Mutating a minibinder against a C2 domain-containing protein

The target is a C2 domain-containing protein, with this sequence: MFSLCYLPTAGRLTITMIKARNLKAMDITGASDPYVKVSLMCEGRRLKKRKTSTKRNTLNPLYNEAIVFDVPPENINQISLLIAVMDYDRVGHNEVIGVCRVGNEAESLGRDHWNEMLTYPRKPIAHWHPLMEVWANYYYY

The starting binder, our first template, is: PVNLSDVLPDEYQPVLDRKQAEMAKMSPAERRRFFEVVRQAEAERAGGRRLTDRERVETLDRQLNRLSDPEFRAFLAQ

In silico complex, binder last:
């Protein structure tokens, strides 16, 4: 669950990572150390990335953490956010638990939440988003 | 669709860049055959369990390295 809020006059895009629920365990121990990576995307290019704190040993993390991007109103229609829930591994490589996207070119709820944010500026609007398997959308051409 | 290079750790980027470059040189039929080879290698490694992202990238890297073998390229081109 996260909220979106856009302030057109300030050019301020805020995504507030509220919480996640029922995250997939990445190993047989049933433990994960989740954090959320948010990437500001423009026309297929990543301009910036930000992350939340890492929560330890939970599949139901509570964040309540705001991430702010400077996005002028003339650019907001070319912008999207890529949200990746990551499992932190202190020994090796971080694993992707799941992804979702919001923006004009997103599907279904990701597009609708983005459009709602633009229609009702200055108002934080929260929705639950399903996480998609990153390798489920993997294609070889 | 989500690009893996936008979500996976930066250390995997060289493998993902090489995959993109090699796929761009292939016909649609060659890409499908290469994808089947990668999927088969993943299945053999997994033995019924779920692979980690690291294991999937390593498997992909190994199959990309086979593209230097003329016999493997001939198999893909059939």
């Amino acid at each position: 669950m996260f909220s979106l809020c856009y302030l057109p006059t300030a050019g301020r895009l805020t995504i507030t990572m509220i919480k996640a629920r029922n995250l997939k365990a990445m190993d047989i121990t049933g433990a994960s150390d989740p954090y959320v990576k948010v990437s500001l995307m423009c026309e297929g290019r990543r301009l910036k990335k930000r992350k939340t704190s890492t929560k330890r040993n939970t599949l139901n993390p509570l964040y309540n953490e705001a991430i702010v991007f400077d996005v002028p109103p003339e650019n907001i229609n070319q912008i999207s956010l890529l949200i990746a829930v990551m499992d932190y591994d202190r020994v090796g490589h971080n694993e992707v638990i799941g992804v979702c996207r919001v923006g004009n070119e997103a599907e279904s709820l990701g597009r609708d939440h983005w459009n709602e944010m633009l229609t009702y500026p200055r108002k934080p609007i929260a929705h639950w988003h399903p996480l998609m398997e990153v390798w489920a959308n993997y294609y070889y051409y | 669709p989500v690009n893996l290079s936008d979500v996976l750790p930066d250390e995997y980027q060289p493998v993902l860049d090489r995959k993109q470059a090699e796929m761009a040189k292939m016909s649609p039929a060659e890409r499908r055959r290469f994808f089947e080879v990668v999927r088969q290698a993943e299945a053999e490694r997994a033995g019924g369990r779920r692979l980690t992202d690291r294991e999937r990238v390593e498997t992909l890297d190994r199959q990309l390295n086979r593209l230097s073998d003329p016999e493997f390229r001939a198999f893909l081109a059939q």

All the structures and binding outcomes that follow come from computation, not from measurement.

Round 1. We begin with E11D+Q20W+E42V+L60F. In the binder's first helix, Glu11 hydrogen-bonds to target His93 and Gln20 grazes target Tyr141. Glu42, in the second helix, has no steady contact, and Leu60, in the third, just reaches target Tyr138. The variant ranks far lower and cannot be placed reliably on the target. A shorter aspartate might fall short of His93, but we cannot separate the four mutations.

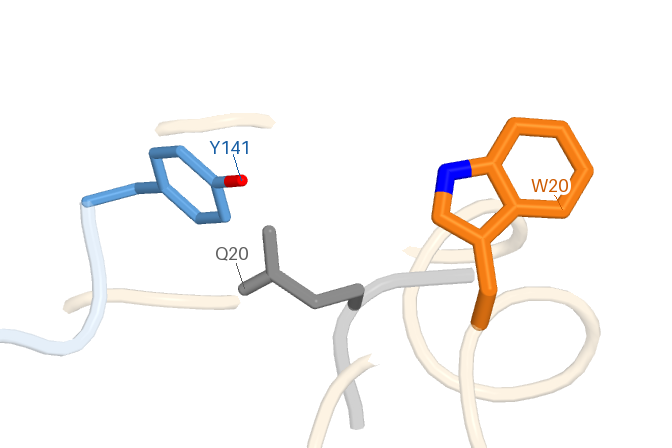
Q20W laid onto the template's pose near target Tyr141, with the old side chain gray, the new one orange and the target's residues blue. Throughout, dashed lines are the polar contacts of just the one model drawn; some don't hold up in repeat predictions, and the text doesn't count them.

Round 2. M26L changes a binder loop methionine that has no lasting contact with the target. Predicted binding stays about the same, so the template stands. Leucine finds no partner either, and exchanging two hydrophobic side chains away from the interface probably matters little.

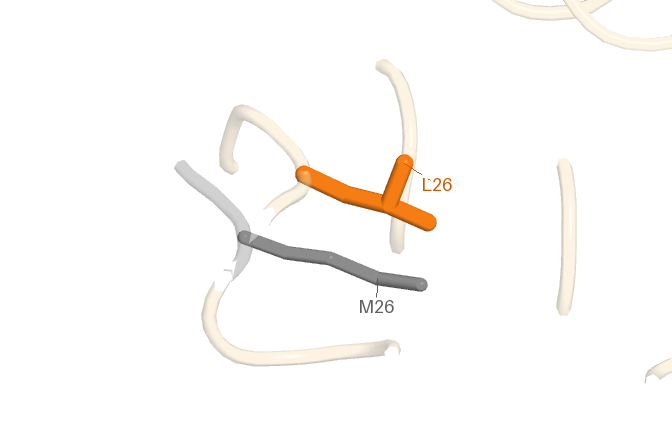
M26L, with no target residue close enough to draw.

Round 3. Next comes R31K, at a second-helix arginine that does not steadily engage the target. The variant ranks level with the template and is set aside. Lysine also stays clear, and it preserves the positive charge, which may be why so little changes.

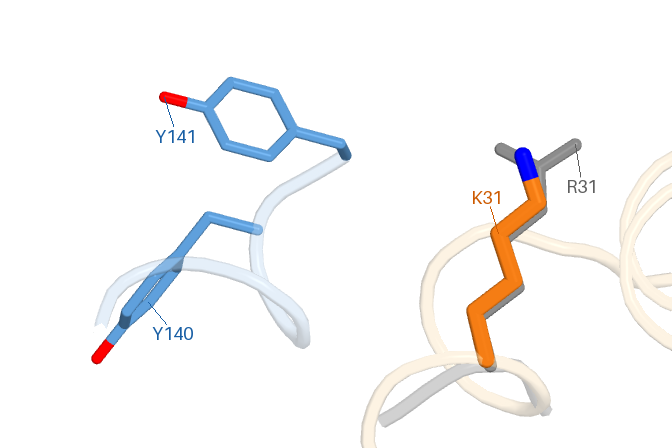
R31K, shown with target Tyr140 and Tyr141.

Round 4. Now consider D53Y in the third helix. Binder Asp53 hydrogen-bonds to target Trp135 and to the backbone of target Val96. It also lies against target Glu95, making a backbone hydrogen bond despite their like charges. The mutation is predicted to impair binding severely, and no dependable complex emerges. Tyrosine removes the charge repulsion, but its large ring probably cannot fit this spot or reproduce the aspartate's hydrogen bonds.

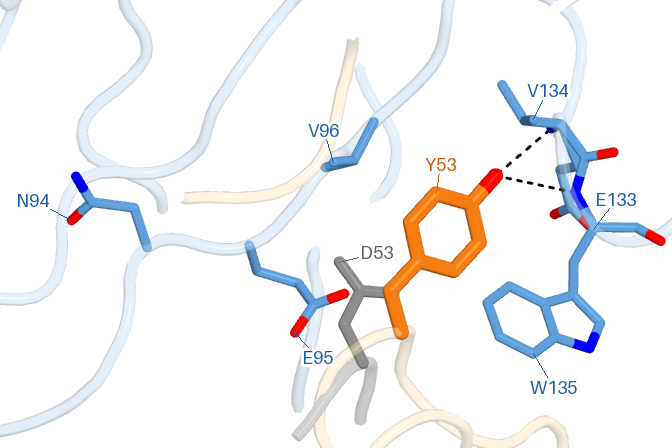
D53Y among target Asn94, Glu95, Val96, Glu133, Val134 and Trp135.

Round 5. Here we have L4R+D10E+Y12F+R56K. Leu4, in the binder's opening loop, nestles against target Val134, Trp135 and Tyr138. In the first helix, Asp10 forms salt bridges with target Arg46 and Lys49, and Tyr12 touches target His93. Third-helix Arg56 leans on target Trp135. This combination ranks far below the template, with no trustworthy binding geometry. Putting a charged arginine into a hydrophobic site is a plausible cause, though the three conservative changes could contribute.

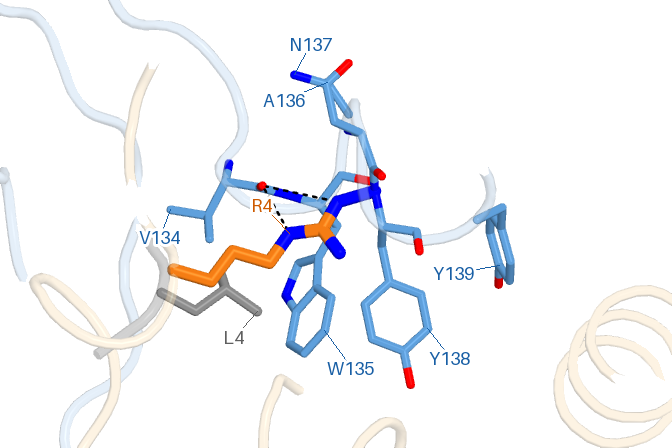
L4R beside the target stretch from Val134 to Tyr139.

Round 6. In P1T+F35L+R50Y, binder Pro1 only brushes target Arg101, and second-helix Phe35 has no steady partner. Arg50, in a binder loop, forms a salt bridge with target Glu133 while resting against the like-charged target Lys24. Predicted binding is greatly impaired, and the binder's position becomes uncertain. Tyrosine cannot supply that salt bridge, which may matter, although its effect is not isolated.

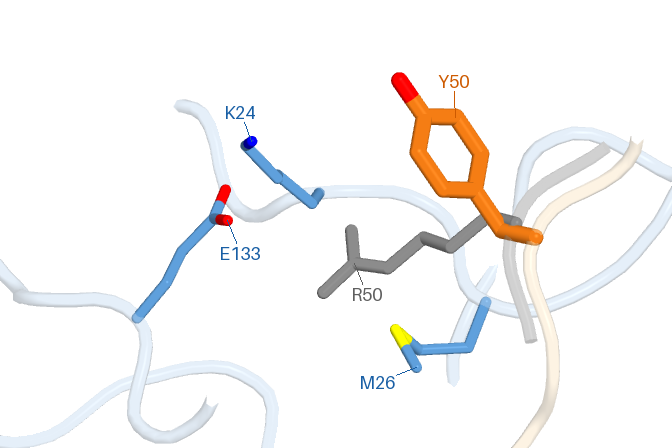
R50Y with target Lys24, Met26 and Glu133.

Round 7. D6E lengthens an acidic side chain in the opening loop, where Asp6 makes a backbone hydrogen bond to target Arg46. The variant ranks lower. Glu6 keeps that bond, touches target Met41 and gains a salt bridge with target Arg101. Elsewhere, however, binder Arg50 loses its salt bridge to target Glu133, and binder Arg54 loses its backbone hydrogen bond to target Glu95. The local gain may shift the binder at the expense of more useful contacts.

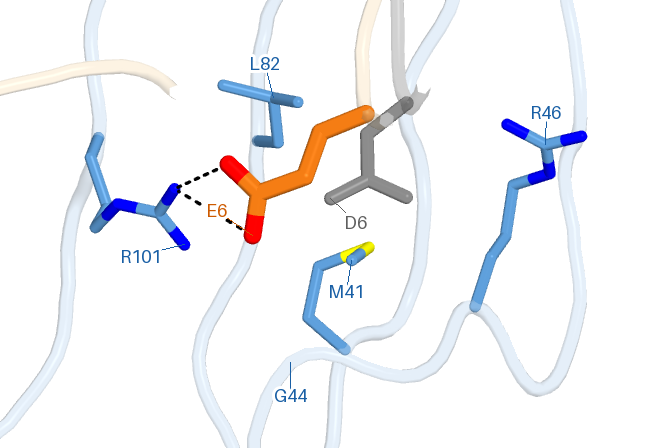
D6E with target Met41, Gly44, Arg46, Leu82 and Arg101.

Round 8. Still on the starting template, we try L16F+M26L+R39M+R54H. First-helix Leu16, loop Met26 and second-helix Arg39 have no steady target contacts. Third-helix Arg54 rests on target His93 and makes the backbone bond to target Glu95. The set is predicted to improve binding greatly and becomes the template. Phe16 now meets target Tyr138, and Met39 meets target Tyr139. His54 keeps the arginine's contacts and adds a hydrogen bond to His93. Binder Pro9 also gains target Met86, while binder Val2, Tyr12 and Arg50 loosen from target Val99, His93 and Lys24, respectively. Covering the tyrosines and bonding to His93 are both plausible reasons. Leu26, still out of contact and neutral alone in round 2, is a less likely one.

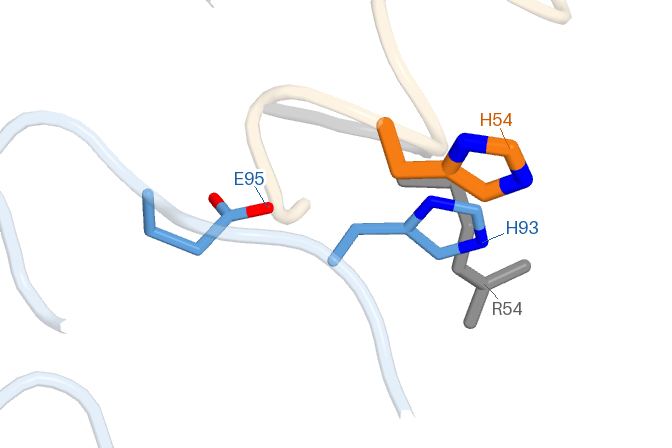
R54H next to target His93 and Glu95.

Round 9. E44A trims a second-helix glutamate that has no regular partner on the target. The ranking hardly moves, and we keep the template. Alanine makes no contact either, suggesting that the interface has little use for this charge.

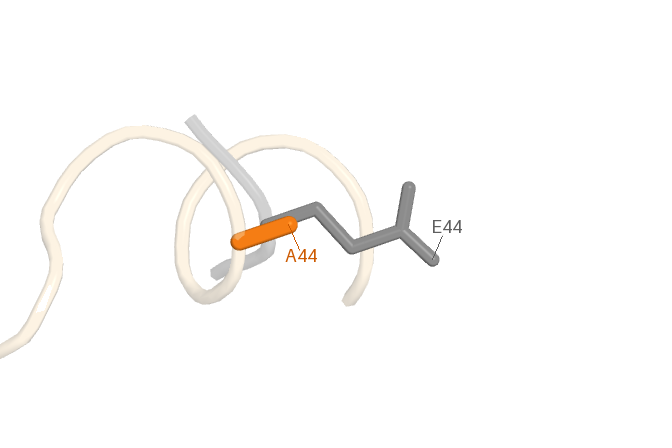
E44A, with no target residue within drawing distance.

Round 10. L4I moves the branch point of the loop side chain that sits against target Val134, Trp135 and Tyr138. Predicted binding is essentially unchanged, so Leu4 stays. Isoleucine touches the same residues, and the site seems to accept either hydrophobic shape.

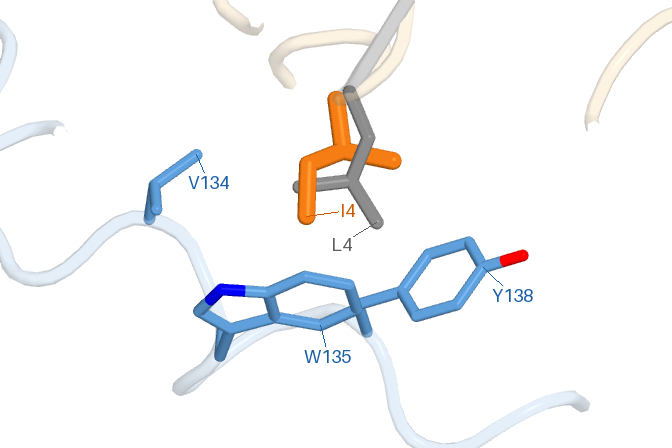
L4I against target Val134, Trp135 and Tyr138.

Round 11. Q20A shortens a first-helix glutamine that, in this template, has no persistent target contact. The two designs rank about equally, and the mutation is not kept. Ala20 is also out of contact, so the amide appears dispensable.

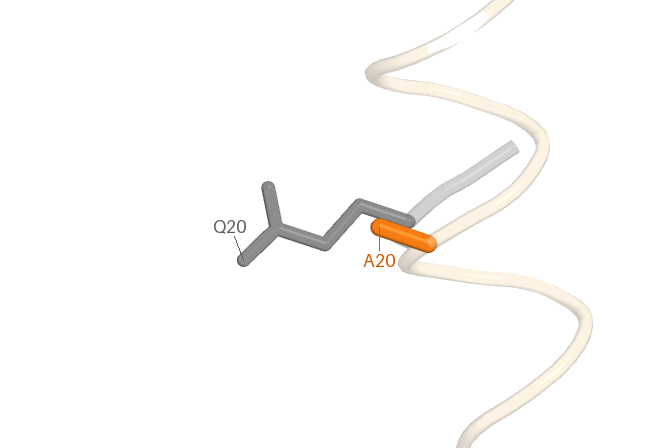
Q20A, with no target residue near enough to show.

Round 12. Take L8I+Y12N+F35Y+E42Q. Binder Leu8, in the opening loop, lies on target Trp135, and binder Tyr12 skims target His93. In the current template's second helix, Phe35 contacts target Tyr138 and Tyr139, and Glu42 hydrogen-bonds to Tyr139. The variant ranks much lower, without a reliable arrangement to inspect. Three of these mutations alter contacts with the target's aromatic patch, so disruption there is a reasonable guess, but none can be singled out.

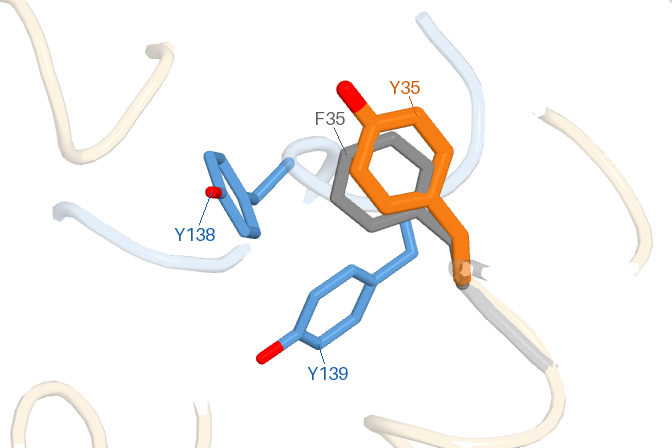
F35Y laid onto the template's pose beside target Tyr138 and Tyr139.

Round 13. F16W+D53S+R56E changes binder Phe16, which touches target Tyr138; binder Asp53, bonded to target Glu95, Val96 and Trp135; and binder Arg56, which lies along Trp135. Together they are predicted to impair binding sharply, leaving the complex poorly defined. Serine may not sustain the aspartate's bonds, in keeping with round 4. The bulkier ring at 16 or the reversed charge at 56 could also be responsible.

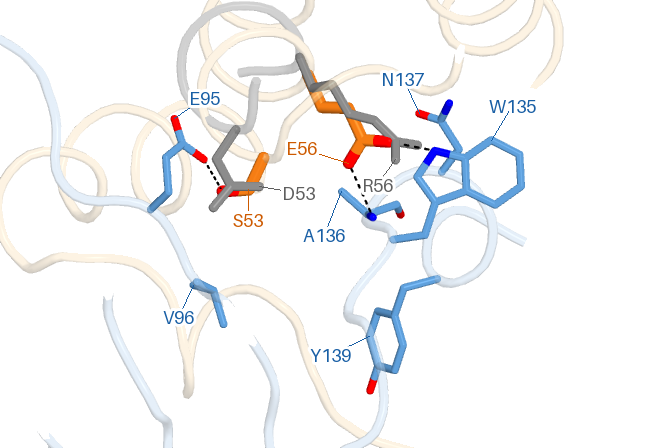
D53S+R56E with target Glu95, Val96, Trp135, Ala136, Asn137 and Tyr139.

Round 14. K19E reverses a charge in the first helix, where Lys19 touches target Tyr138 and hydrogen-bonds to it. The prediction is about the same, and the template retains lysine. Glu19 makes both kinds of contact too. A tyrosine hydroxyl can donate or accept a hydrogen bond, which may explain why either charge serves.

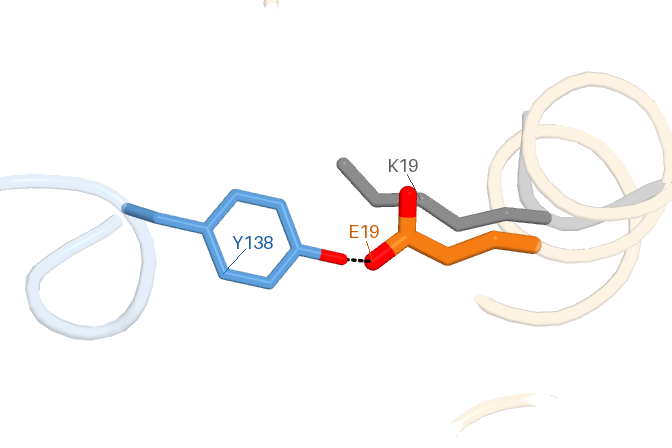
K19E beside target Tyr138.

Round 15. We turn to D6E+K19W+F35D+R56I. Binder Asp6 now touches target Met41 as well as bonding to target Arg46. Binder Lys19 engages target Tyr138, binder Phe35 covers Tyr138 and Tyr139, and binder Arg56 rests on target Trp135. The ranking drops steeply, and no credible placement is found. D6E was unfavorable alone on the earlier template, and aspartate at 35 would put a charge against aromatic rings. Either may contribute, as may the other two mutations.

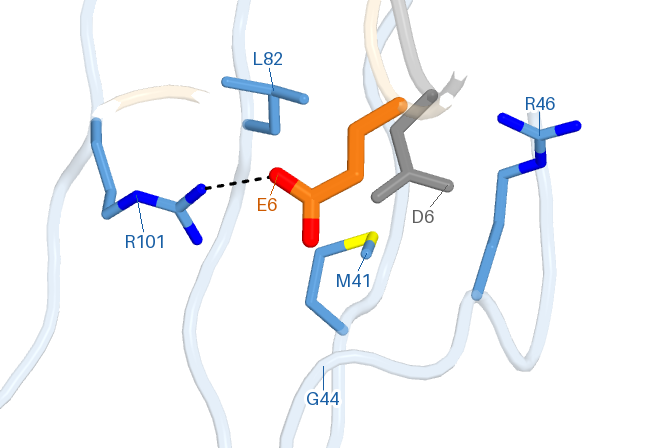
D6E, shown near target Met41, Gly44, Arg46, Leu82 and Arg101.

Round 16. L4T+A24E+E44A changes the loop leucine against target Val134, Trp135 and Tyr138, along with first-helix Ala24 and second-helix Glu44, neither in steady contact. The variant ranks higher, and all three mutations enter the template. Thr4 keeps the leucine's neighbors and adds a hydrogen bond to the backbone of Val134. Binder Val2 gains target Val99 and Arg101, and binder Phe16 gains Trp135, although the hydrogen bonds from Asp6 to target Arg46 and from His54 to target His93 disappear. Threonine is branched like the isoleucine of round 10 but carries a hydroxyl, making its new bond an attractive explanation. E44A was neutral alone, but A24E has no separate test, so the credit remains uncertain.

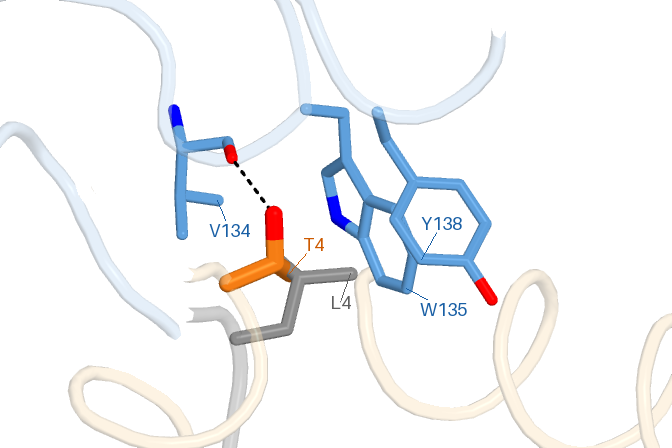
L4T with target Val134, Trp135 and Tyr138.

Round 17. F35M replaces the second-helix ring lying against target Tyr138 and Tyr139 with a flexible hydrophobic chain. This mutation is predicted to improve binding, and we keep it. Met35 holds both tyrosines. New close contacts form from binder Glu42 to target Tyr139, binder Asp53 to target Trp135 and binder Leu60 to target Tyr138, while binder Lys19 eases off Tyr138. Methionine's flexibility probably lets the neighboring helices settle more snugly around the aromatic patch.

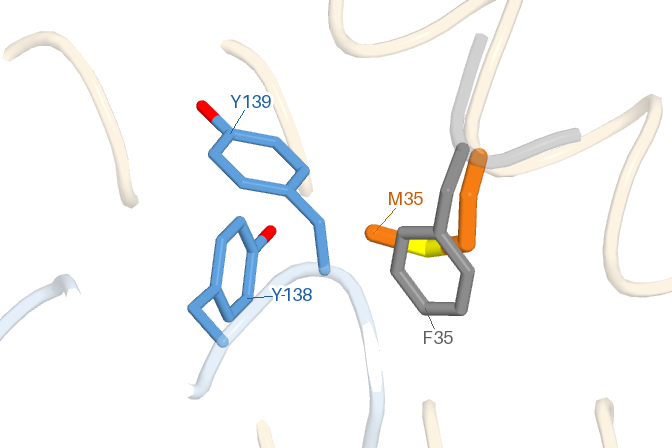
F35M against target Tyr138 and Tyr139.

The best design overall comes from round 17 and carries L4T+L16F+A24E+M26L+F35M+R39M+E44A+R54H. It ranks far higher than the start, and its interface is predicted with confidence. Its sequence is: PVNTSDVLPDEYQPVFDRKQAEMEKLSPAERRRFMEVVMQAEAARAGGRRLTDHERVETLDRQLNRLSDPEFRAFLAQ

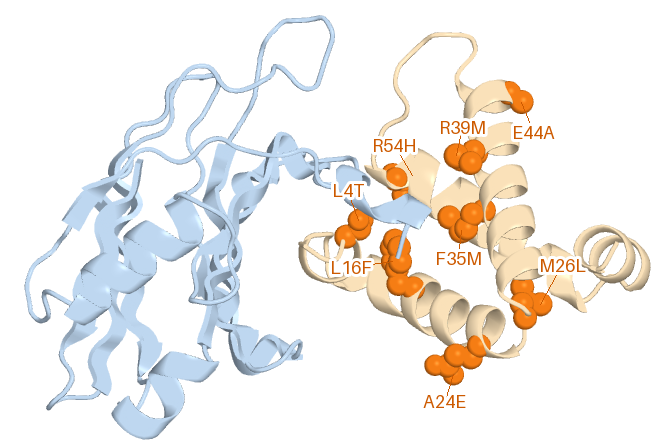
The whole final complex, with the target pale blue, the binder pale orange and the side chains that differ from the start as orange spheres.

So what does this target want? The predictions favor hydrophobic cover for its Trp135, Tyr138 and Tyr139. Binder Leu8, Phe16, Met35, Met39, Val57 and Leu60 provide it, while binder Glu42 and Arg56 hydrogen-bond to Tyr139. Flexible methionine over phenylalanine at 35 is the only gain traced to a single mutation.

In the binder's opening loop, the favored design sets Val2 and Val7 against the hydrophobic surface around target Leu82 and Val99, with a small hydroxyl-bearing residue at 4 to reach the backbone of target Val134. Its polar anchors are Asp53 for target Glu95, Val96 and Trp135, Glu11 and His54 for target His93, Asp10 for target Arg46 and Lys49, and Arg50 for target Glu133.

The predictions argue against a bulky ring at binder position 53 and a longer acid at 6. More tentatively, because those mutations came in groups, they discourage charges at 4 or 35 and giving up Arg50 or Arg56. Positions 20, 26, 31 and 44 tolerate the single changes tried, and 19 accepts lysine or glutamate. Judge each new contact by what happens across the whole interface, since a salt bridge gained in one place can come with bonds lost in another.